Mutating an antibody Fv against a bacterial DUF2249 domain-containing protein

Target sequence: MSDTEQVLDVRNEPPFRRHELIFRTYQALQPGEGFLLVNDHDPKPLYYQFSAEHAGEFTWDYVETGPDVWRVRIGRTAP

Starting Fv: VH: EVQLQQSGAELVRPGASVKLSCTASGFIGTSSFMHWVKQRPEQGLEWIGRIFFLFGDTRYAPKFQDKATITADTSSNTAYLQLSSLTSEDTAVYYCTRYGLINNKLEFYWGQGTTLTVSS VL: DIQMTQTTSSLSASLGDRVTISCRASQDIKNYFNWYQQKPDGTVKLLIYYTSVLNSGVPSRFSGSGSGTDYSLTISNLEQEDIATYFCQQLKNYPRTFGGGTKVEIK

The predicted pose of the binder on its target:
């Protein structure tokens, strides 16, 4: 039995709530855990924010790169 | 446009405590971080710590763990830096700096600095 | 802590010169690296984040490059308003640390 990957689809959220939901989901992760972000545009600016605050502590893997749907696996590194 | 307004200059005696403030004028949301930086002419810039407005969690440089306390009031978009047991080594200019995502773009802001003088 | 070294504390250049400011980290910081400008009046601005990304509103004559432990800021055409002290910062590890600064003056 494999674990079900958590999916956070923010496409139906107003833009101002998307970042709050993403950070709340990230905050709840244990080391080694992650979630799949589903977005309607490239979240590269969010990557730069994670890089500024969480360098060495997070993972970021593009799974699908648009043009209509963007999927990024975001996680916390294992120690 | 967002500006960070810092509290005015402080002149205090050794052993006292002081609380500096930094208020954002404009919307930058709660998914943002406020950092504090110390500057002395001969020591350059030193990172003190930061707070994330959304959760209120903090991180400190080890040098400042027993010196500094960072808090925030999200309703007023204000962060505070409290410095305790002041010595002459705490005489410096203190900057707040905040950044967050606005319109899918990372935006950076710096306060004007607050001069703290610790003198007997 | 990761130590950031700007070996040049002060440099003089003529208007129109190409100026390069160097910064070295004590270990690989994987491009988690920023450049800041502090004007003589104390005003601080972010110029470059993540090694080479130009912050909004910063003139295109500024550019950043580097990898591993060696990073640089280039001003392609020095202007009077560029008189300032330039600080590097690593963001790879906590605590974040700054270089000692490089003051740029006009000859």
């Amino acid at each position: 039995m494999s674990d079900t990957e958590q999916v956070l689809d923010v496409r139906n959220e107003p833009p101002f709530r998307r970042h709050e939901l993403i950070f709340r989901t990230y905050q709840a992760l244990q080391p080694g855990e992650g979630f799949l972000l589903v977005n309607d545009h490239d979240p590269k600016p969010l990557y730069y924010q994670f890089s500024a605050e969480h360098a060495g502590e997070f993972t970021w893997d593009y799974v699908e790169t648009g043009p209509d749907v963007w999927r990024v696996r975001i996680g916390r590194t294992a120690p | 446009e967002v500006q960070l307004q810092q509290s005015g200059a402080e002149l205090v005696r050794p052993g006292a405590s002081v609380k500096l403030s930094c208020t954002a004028s404009g919307f930058i949301g709660t998914s943002s971080f406020m950092h504090w930086v110390k500057q002395r002419p001969e020591q350059g810039l030193e990172w003190i710590g930061r707070i994330f407005f959304l959760f209120g969690d903090t991180r400190y440089a080890p040098k400042f763990q027993d010196k500094a306390t960072i808090t925030a009031d999200t309703s007023s978009n204000t962060a505070y830096l409290q410095l305790s047991s002041l010595t002459s080594e705490d005489t410096a200019v203190y900057y707040c700096t905040r950044y967050g995502l606005i319109n899918n773009k990372l935006e950076f802001y710096w306060g004007q600095g607050t001069t703290l003088t610790v003198s007997s | 802590d990761i130590q950031m070294t700007q070996t040049t504390s002060s440099l003089s250049a003529s208007l129109g010169d190409r100026v390069t400011i160097s910064c070295r980290a004590s270990q690989d910081i994987k491009n988690y690296f920023n450049w800041y400008q502090q004007k003589p009046d104390g005003t601080v601005k972010l110029l470059i984040y993540y090694t080479s990304v130009l912050n909004s509103g910063v003139p295109s004559r500024f550019s950043g490059s580097g990898s591993g432990t060696d990073y640089s800021l280039t001003i392609s055409n020095l202007e009077q308003e560029d008189i300032a002290t330039y600080f590097c910062q690593q963001l790879k590890n906590y605590p974040r640390t700054f270089g000692g600064g490089t003051k740029v003056e006009i000859k």

The site on this DUF2249 protein is mostly helical. One stretch presents His19, Glu20, Phe23, Arg24 and Gln27, another runs from Pro45 to Glu53, and loops add residues such as His41, His54, Ala55 and Glu57. Numbering is sequential along each chain. Antibody residues are marked heavy-chain or light-chain, and all others belong to the target. Every structure and binding outcome here is computed, with no measurement behind it.

Trial 1 changes heavy-chain serine 31 to asparagine, heavy-chain tyrosine 99 to threonine and light-chain arginine 96 to glycine. Relative to the starting Fv, the predicted interaction is far weaker. Originally, heavy-chain Ser31 sits against His19 and Phe23, heavy-chain Tyr99 hydrogen-bonds to Glu53, and light-chain Arg96 hydrogen-bonds to the backbone of Ala52 and Glu53. The mutant cannot be placed reliably, so the damage can't be traced to any one change.

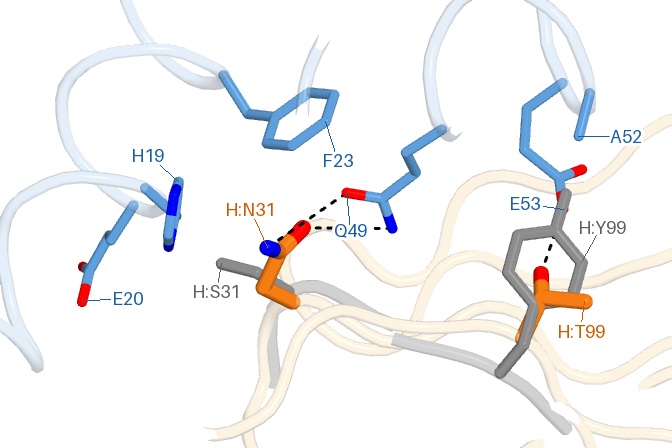
Heavy-chain serine 31 to asparagine and tyrosine 99 to threonine, with old side chains gray, new ones orange, and target residues including His19, Phe23 and Glu53 blue. Dashes in these pictures mark polar contacts in a single prediction; the text goes by what most predictions agree on, which may be fewer bonds.

Trial 2 changes heavy-chain phenylalanine 33 to asparagine, and predicted affinity is compromised. The ring lies against Gln49 and Glu53. Asparagine hydrogen-bonds to Glu53 instead, but that glutamate loses its hydrogen bond with heavy-chain His35 and its salt bridge with heavy-chain Arg50, while the heavy-chain Ser31 backbone lets go of Gln49. The ring probably helps hold this polar network in place.

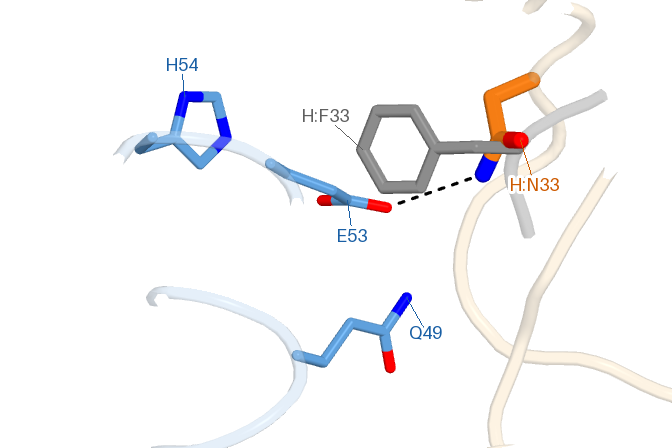
Heavy-chain phenylalanine 33 to asparagine, beside target Gln49, Glu53 and His54.

Trial 3 combines heavy-chain phenylalanine 52 to leucine, heavy-chain lysine 105 to glutamine and light-chain tyrosine 49 to phenylalanine. This Fv is predicted to underperform the current lead, still the starting design. Light-chain Phe49 keeps the Tyr48 contact, and heavy-chain Lys105 only grazes Pro45 to begin with. Heavy-chain Leu52, however, loses the aromatic contact with Phe23, a plausible cause that isn't tested alone.

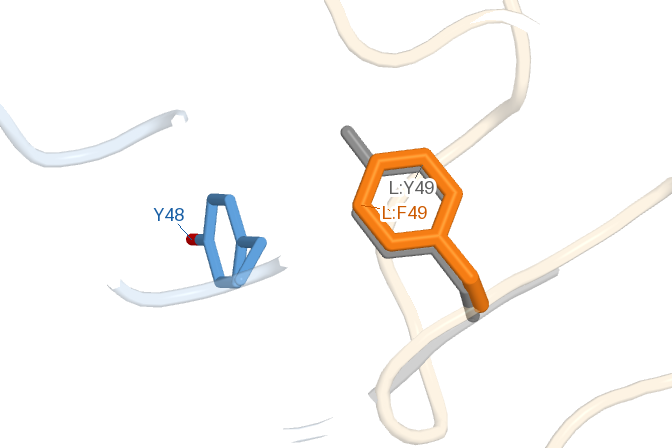
Light-chain tyrosine 49 to phenylalanine, beside target Tyr48.

Trial 4 changes heavy-chain serine 31 to threonine, and the model reports improved binding. Threonine keeps the His19 and Phe23 contacts and the backbone hydrogen bond to Gln49, and also reaches Glu20. Its extra methyl group likely fills a little space against the helix. This becomes the current lead.

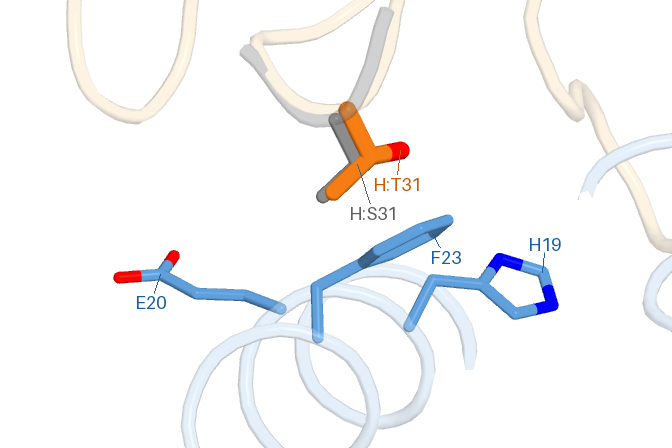
Heavy-chain serine 31 to threonine, with target His19, Glu20 and Phe23.

Trial 5, heavy-chain leucine 101 to glycine, lowers predicted affinity from the current lead's baseline. Leucine nestles among His19, Pro45, Leu46 and Gln49, whereas glycine offers only a backbone hydrogen bond to Gln49, presumably leaving a largely nonpolar patch uncovered. Glu53 also loses its salt bridge to heavy-chain Arg50 and a hydrogen bond to light-chain Tyr94.

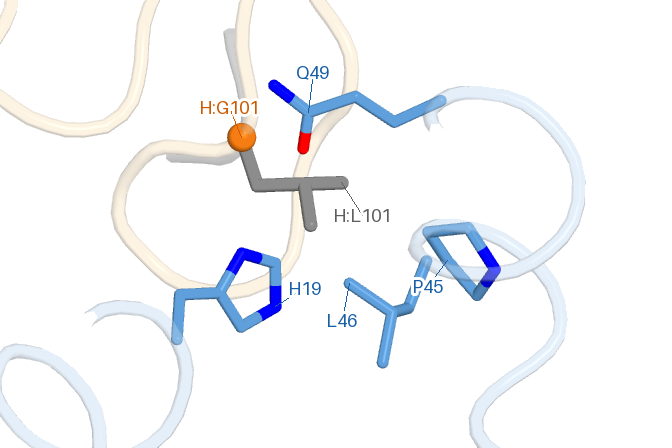
Heavy-chain leucine 101 to glycine, with target His19, Pro45, Leu46 and Gln49.

Trial 6, light-chain tyrosine 32 to valine, makes the modelled interaction neither clearly stronger nor weaker. Tyrosine touches Ser51 and Ala55, while valine retains just Ala55, suggesting that the large ring is dispensable. The current lead keeps its tyrosine.

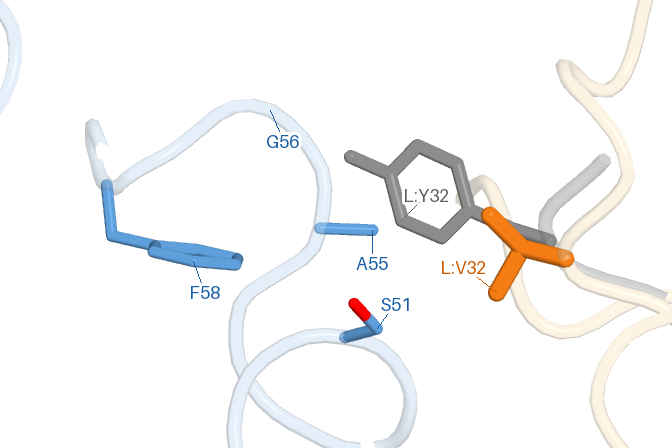
Light-chain tyrosine 32 to valine, near target Ser51, Ala55, Gly56 and Phe58.

Trial 7 makes three heavy-chain mutations: phenylalanine 33 to tyrosine, methionine 34 to serine and leucine 101 to isoleucine. The result is predicted to outperform the current lead by a wide margin. Heavy-chain Tyr33 keeps a ring against Gln49 and Glu53 and adds a hydrogen bond to His54, presumably through its hydroxyl. Heavy-chain Ile101 covers the same residues as leucine, and heavy-chain position 34 has no lasting target contact either way. The new bond is an attractive explanation, but the credit belongs to the set, and all three mutations carry forward.

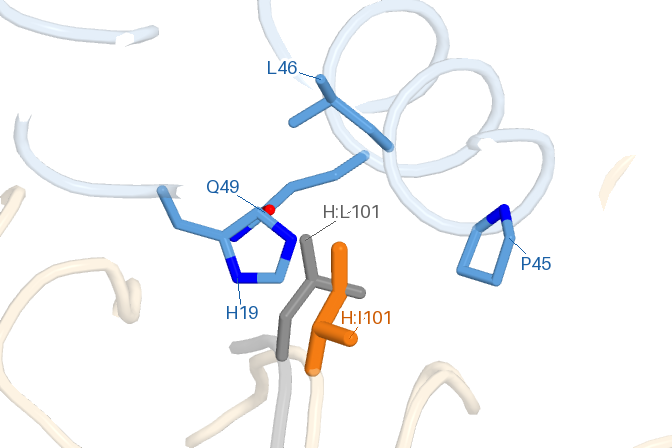
Heavy-chain leucine 101 to isoleucine, with target His19, Pro45, Leu46 and Gln49.

Trial 8 is light-chain tyrosine 49 to phenylalanine alone, and the model returns essentially unaltered binding. Either ring rests against Tyr48, so the hydroxyl seems unimportant, which points to the heavy-chain mutations as the trouble in trial 3. The change is not kept.

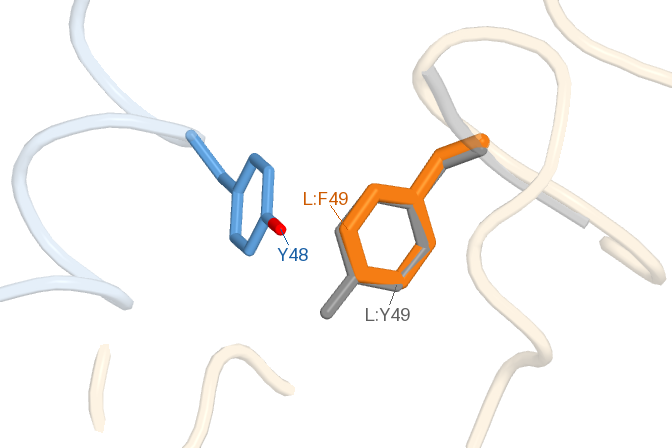
Light-chain tyrosine 49 to phenylalanine, shown with target Tyr48.

Trial 9 changes heavy-chain serine 32 to alanine, heavy-chain arginine 59 to glycine and light-chain tyrosine 50 to asparagine. Against the current lead, this sharply lowers expected affinity. Light-chain Tyr50 hydrogen-bonds to Tyr47 and lies across Tyr47, Tyr48 and Ser51, whereas asparagine reaches only Tyr48. The heavy-chain changes remove just glancing contacts with Gln49 and Glu57, so the lost ring is the leading suspect, though it isn't isolated.

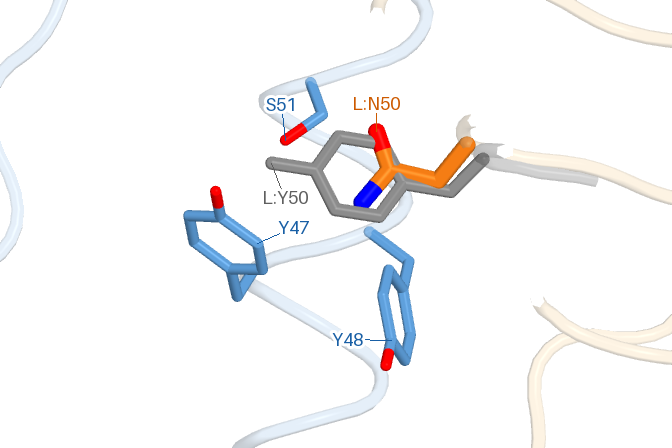
Light-chain tyrosine 50 to asparagine, with target Tyr47, Tyr48 and Ser51.

Trial 10, heavy-chain asparagine 104 to tyrosine, leaves the predicted interaction about as strong as the current lead's. Asparagine hydrogen-bonds to His41 and touches both it and Pro45. Tyrosine simply leans on His41, perhaps making up the difference with its broader surface. Asparagine stays.

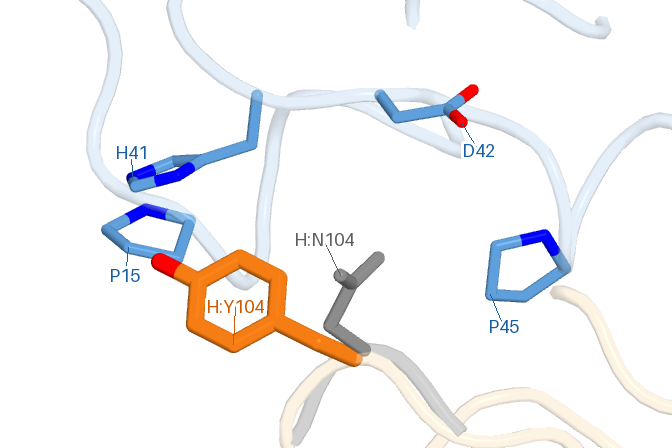
Heavy-chain asparagine 104 to tyrosine, near target Pro15, His41, Asp42 and Pro45.

Trial 11 changes light-chain valine 53 to tyrosine, and computed affinity suffers. Tyrosine keeps valine's contact with Tyr48 and even adds a hydrogen bond to it, so the contacts don't explain the loss.

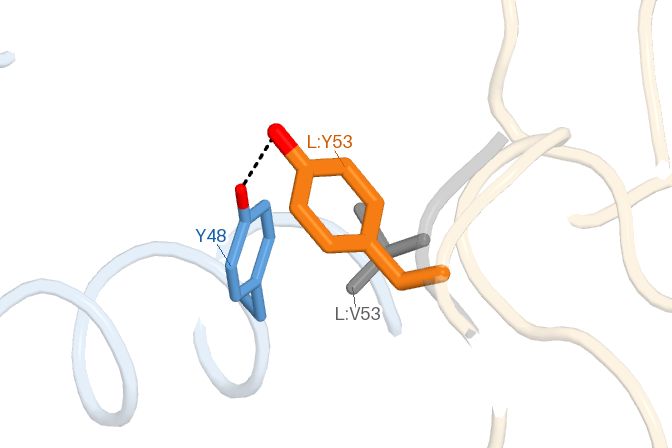
Light-chain valine 53 to tyrosine, beside target Tyr48.

Trial 12 combines heavy-chain tyrosine 33 to arginine, heavy-chain leucine 54 to histidine and light-chain tyrosine 50 to histidine. This Fv is predicted to fall far short of the current lead. The mutations replace both tyrosines discussed above, which bond to His54 and Tyr47 respectively, and a leucine lying against Glu20 and Arg24. No trustworthy bound arrangement emerges, so the new contacts are unknown.

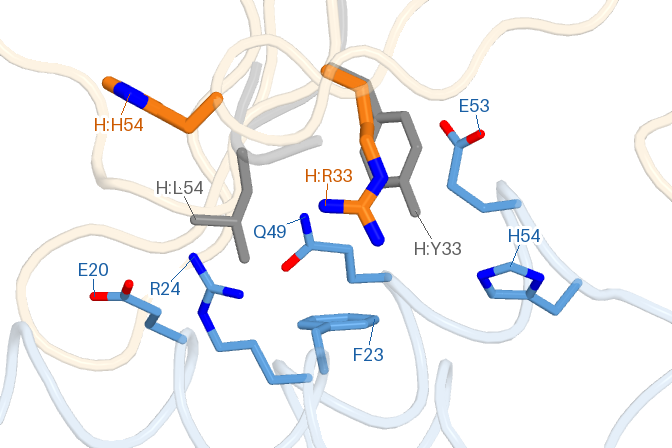
Heavy-chain tyrosine 33 to arginine and leucine 54 to histidine, with target residues including Glu20, Arg24, Glu53 and His54.

Trial 13 changes heavy-chain glycine 100 to phenylalanine, light-chain tyrosine 49 to phenylalanine and light-chain leucine 91 to valine. The model indicates impaired binding. Heavy-chain Phe100 finds no stable target contact where glycine brushes Gln49, and light-chain Val91 only skims Ala52, where leucine sits snugly. Since light-chain Phe49 is neutral alone, the added loop bulk, the shortened side chain or both are likely responsible.

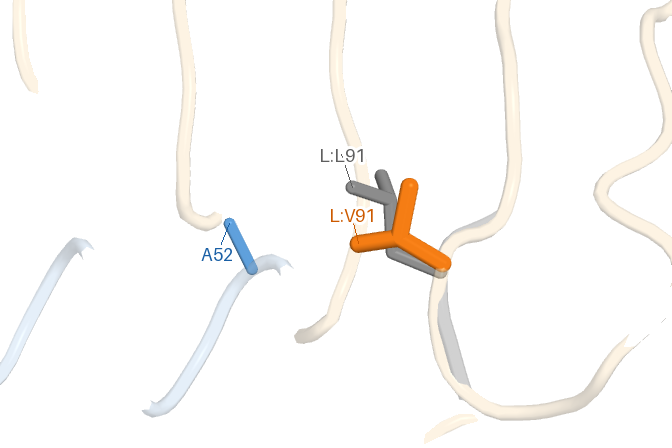
Light-chain leucine 91 to valine, beside target Ala52.

Trial 14, heavy-chain tyrosine 33 to arginine alone, drops predicted affinity far below the current lead's. Arginine still hydrogen-bonds to His54 and touches Glu53, and it reaches Phe23, but both it and heavy-chain Tyr99 lose contact with Gln49. No salt bridge to Glu53 appears from the new charge, perhaps because heavy-chain Arg50 already fills that role. Together with trial 2, this suggests the position needs an aromatic ring. It could also account for much of trial 12.

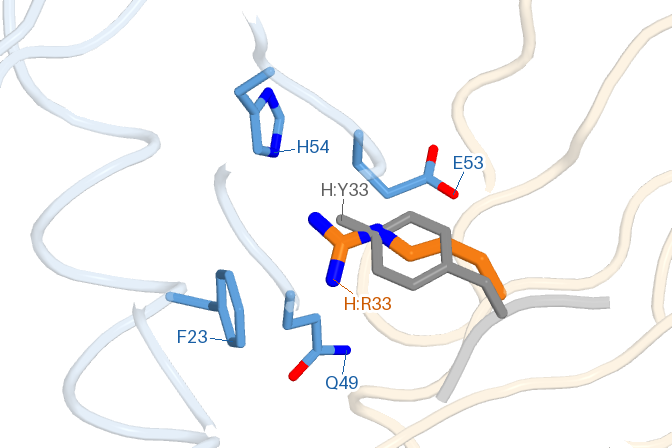
Heavy-chain tyrosine 33 to arginine, with target Phe23, Gln49, Glu53 and His54.

Trial 15, heavy-chain tyrosine 99 to asparagine, makes the predicted interaction stronger than the current lead's. Tyrosine presses against Gln49, Ala52 and Glu53 and hydrogen-bonds to Glu53. Asparagine gives up that packing but hydrogen-bonds to both Gln49 and Glu53, so a compact amide may suit this polar spot better. Neighbors adjust too: heavy-chain Tyr33 reaches Phe23 and light-chain Arg96 bonds to the Glu53 backbone, while light-chain Tyr94 releases the Glu53 side chain. The mutation is kept.

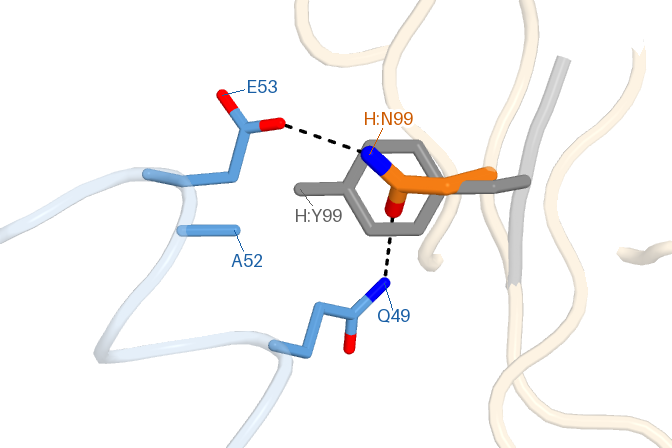
Heavy-chain tyrosine 99 to asparagine, with target Gln49, Ala52 and Glu53.

The best design overall carries heavy-chain Thr31, Tyr33, Ser34, Asn99 and Ile101, with the light chain unchanged. Its interface is modelled with confidence, and it is predicted to bind far better than the start.

Final Fv: VH: EVQLQQSGAELVRPGASVKLSCTASGFIGTTSYSHWVKQRPEQGLEWIGRIFFLFGDTRYAPKFQDKATITADTSSNTAYLQLSSLTSEDTAVYYCTRNGIINNKLEFYWGQGTTLTVSS VL: DIQMTQTTSSLSASLGDRVTISCRASQDIKNYFNWYQQKPDGTVKLLIYYTSVLNSGVPSRFSGSGSGTDYSLTISNLEQEDIATYFCQQLKNYPRTFGGGTKVEIK

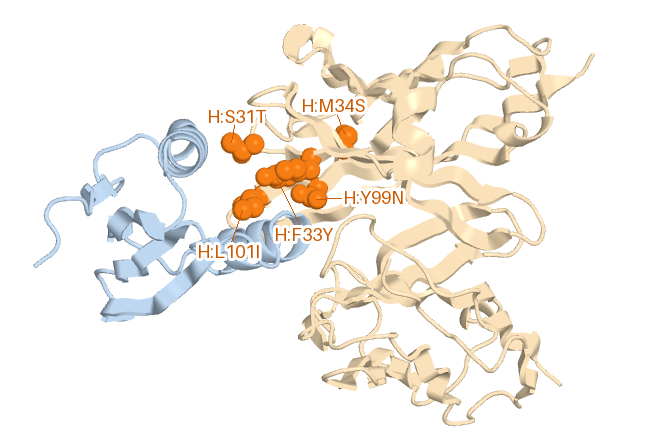
The whole final complex, with the target pale blue, the Fv pale orange and side chains that differ from the start as orange spheres.

For this target, the predictions favor a polar network around Gln49 and Glu53, flanked by close packing. At the center they prefer an aromatic ring at heavy-chain 33, with tyrosine able to reach His54, and asparagine at heavy-chain 99, alongside the retained heavy-chain His35 and Arg50 and light-chain Arg96. Around His19, they favor threonine at heavy-chain 31 and a branched aliphatic residue at heavy-chain 101. Combined mutations suggest, less firmly, keeping heavy-chain Phe52 on Phe23, light-chain Tyr50 on Tyr47 and Tyr48, and light-chain Leu91 on Ala52. Light-chain 32 and 49 and heavy-chain 104 tolerate the substitutions tried. The predictions argue against arginine or asparagine at heavy-chain 33, glycine at heavy-chain 101 and tyrosine at light-chain 53, even though each makes a hydrogen bond to the target.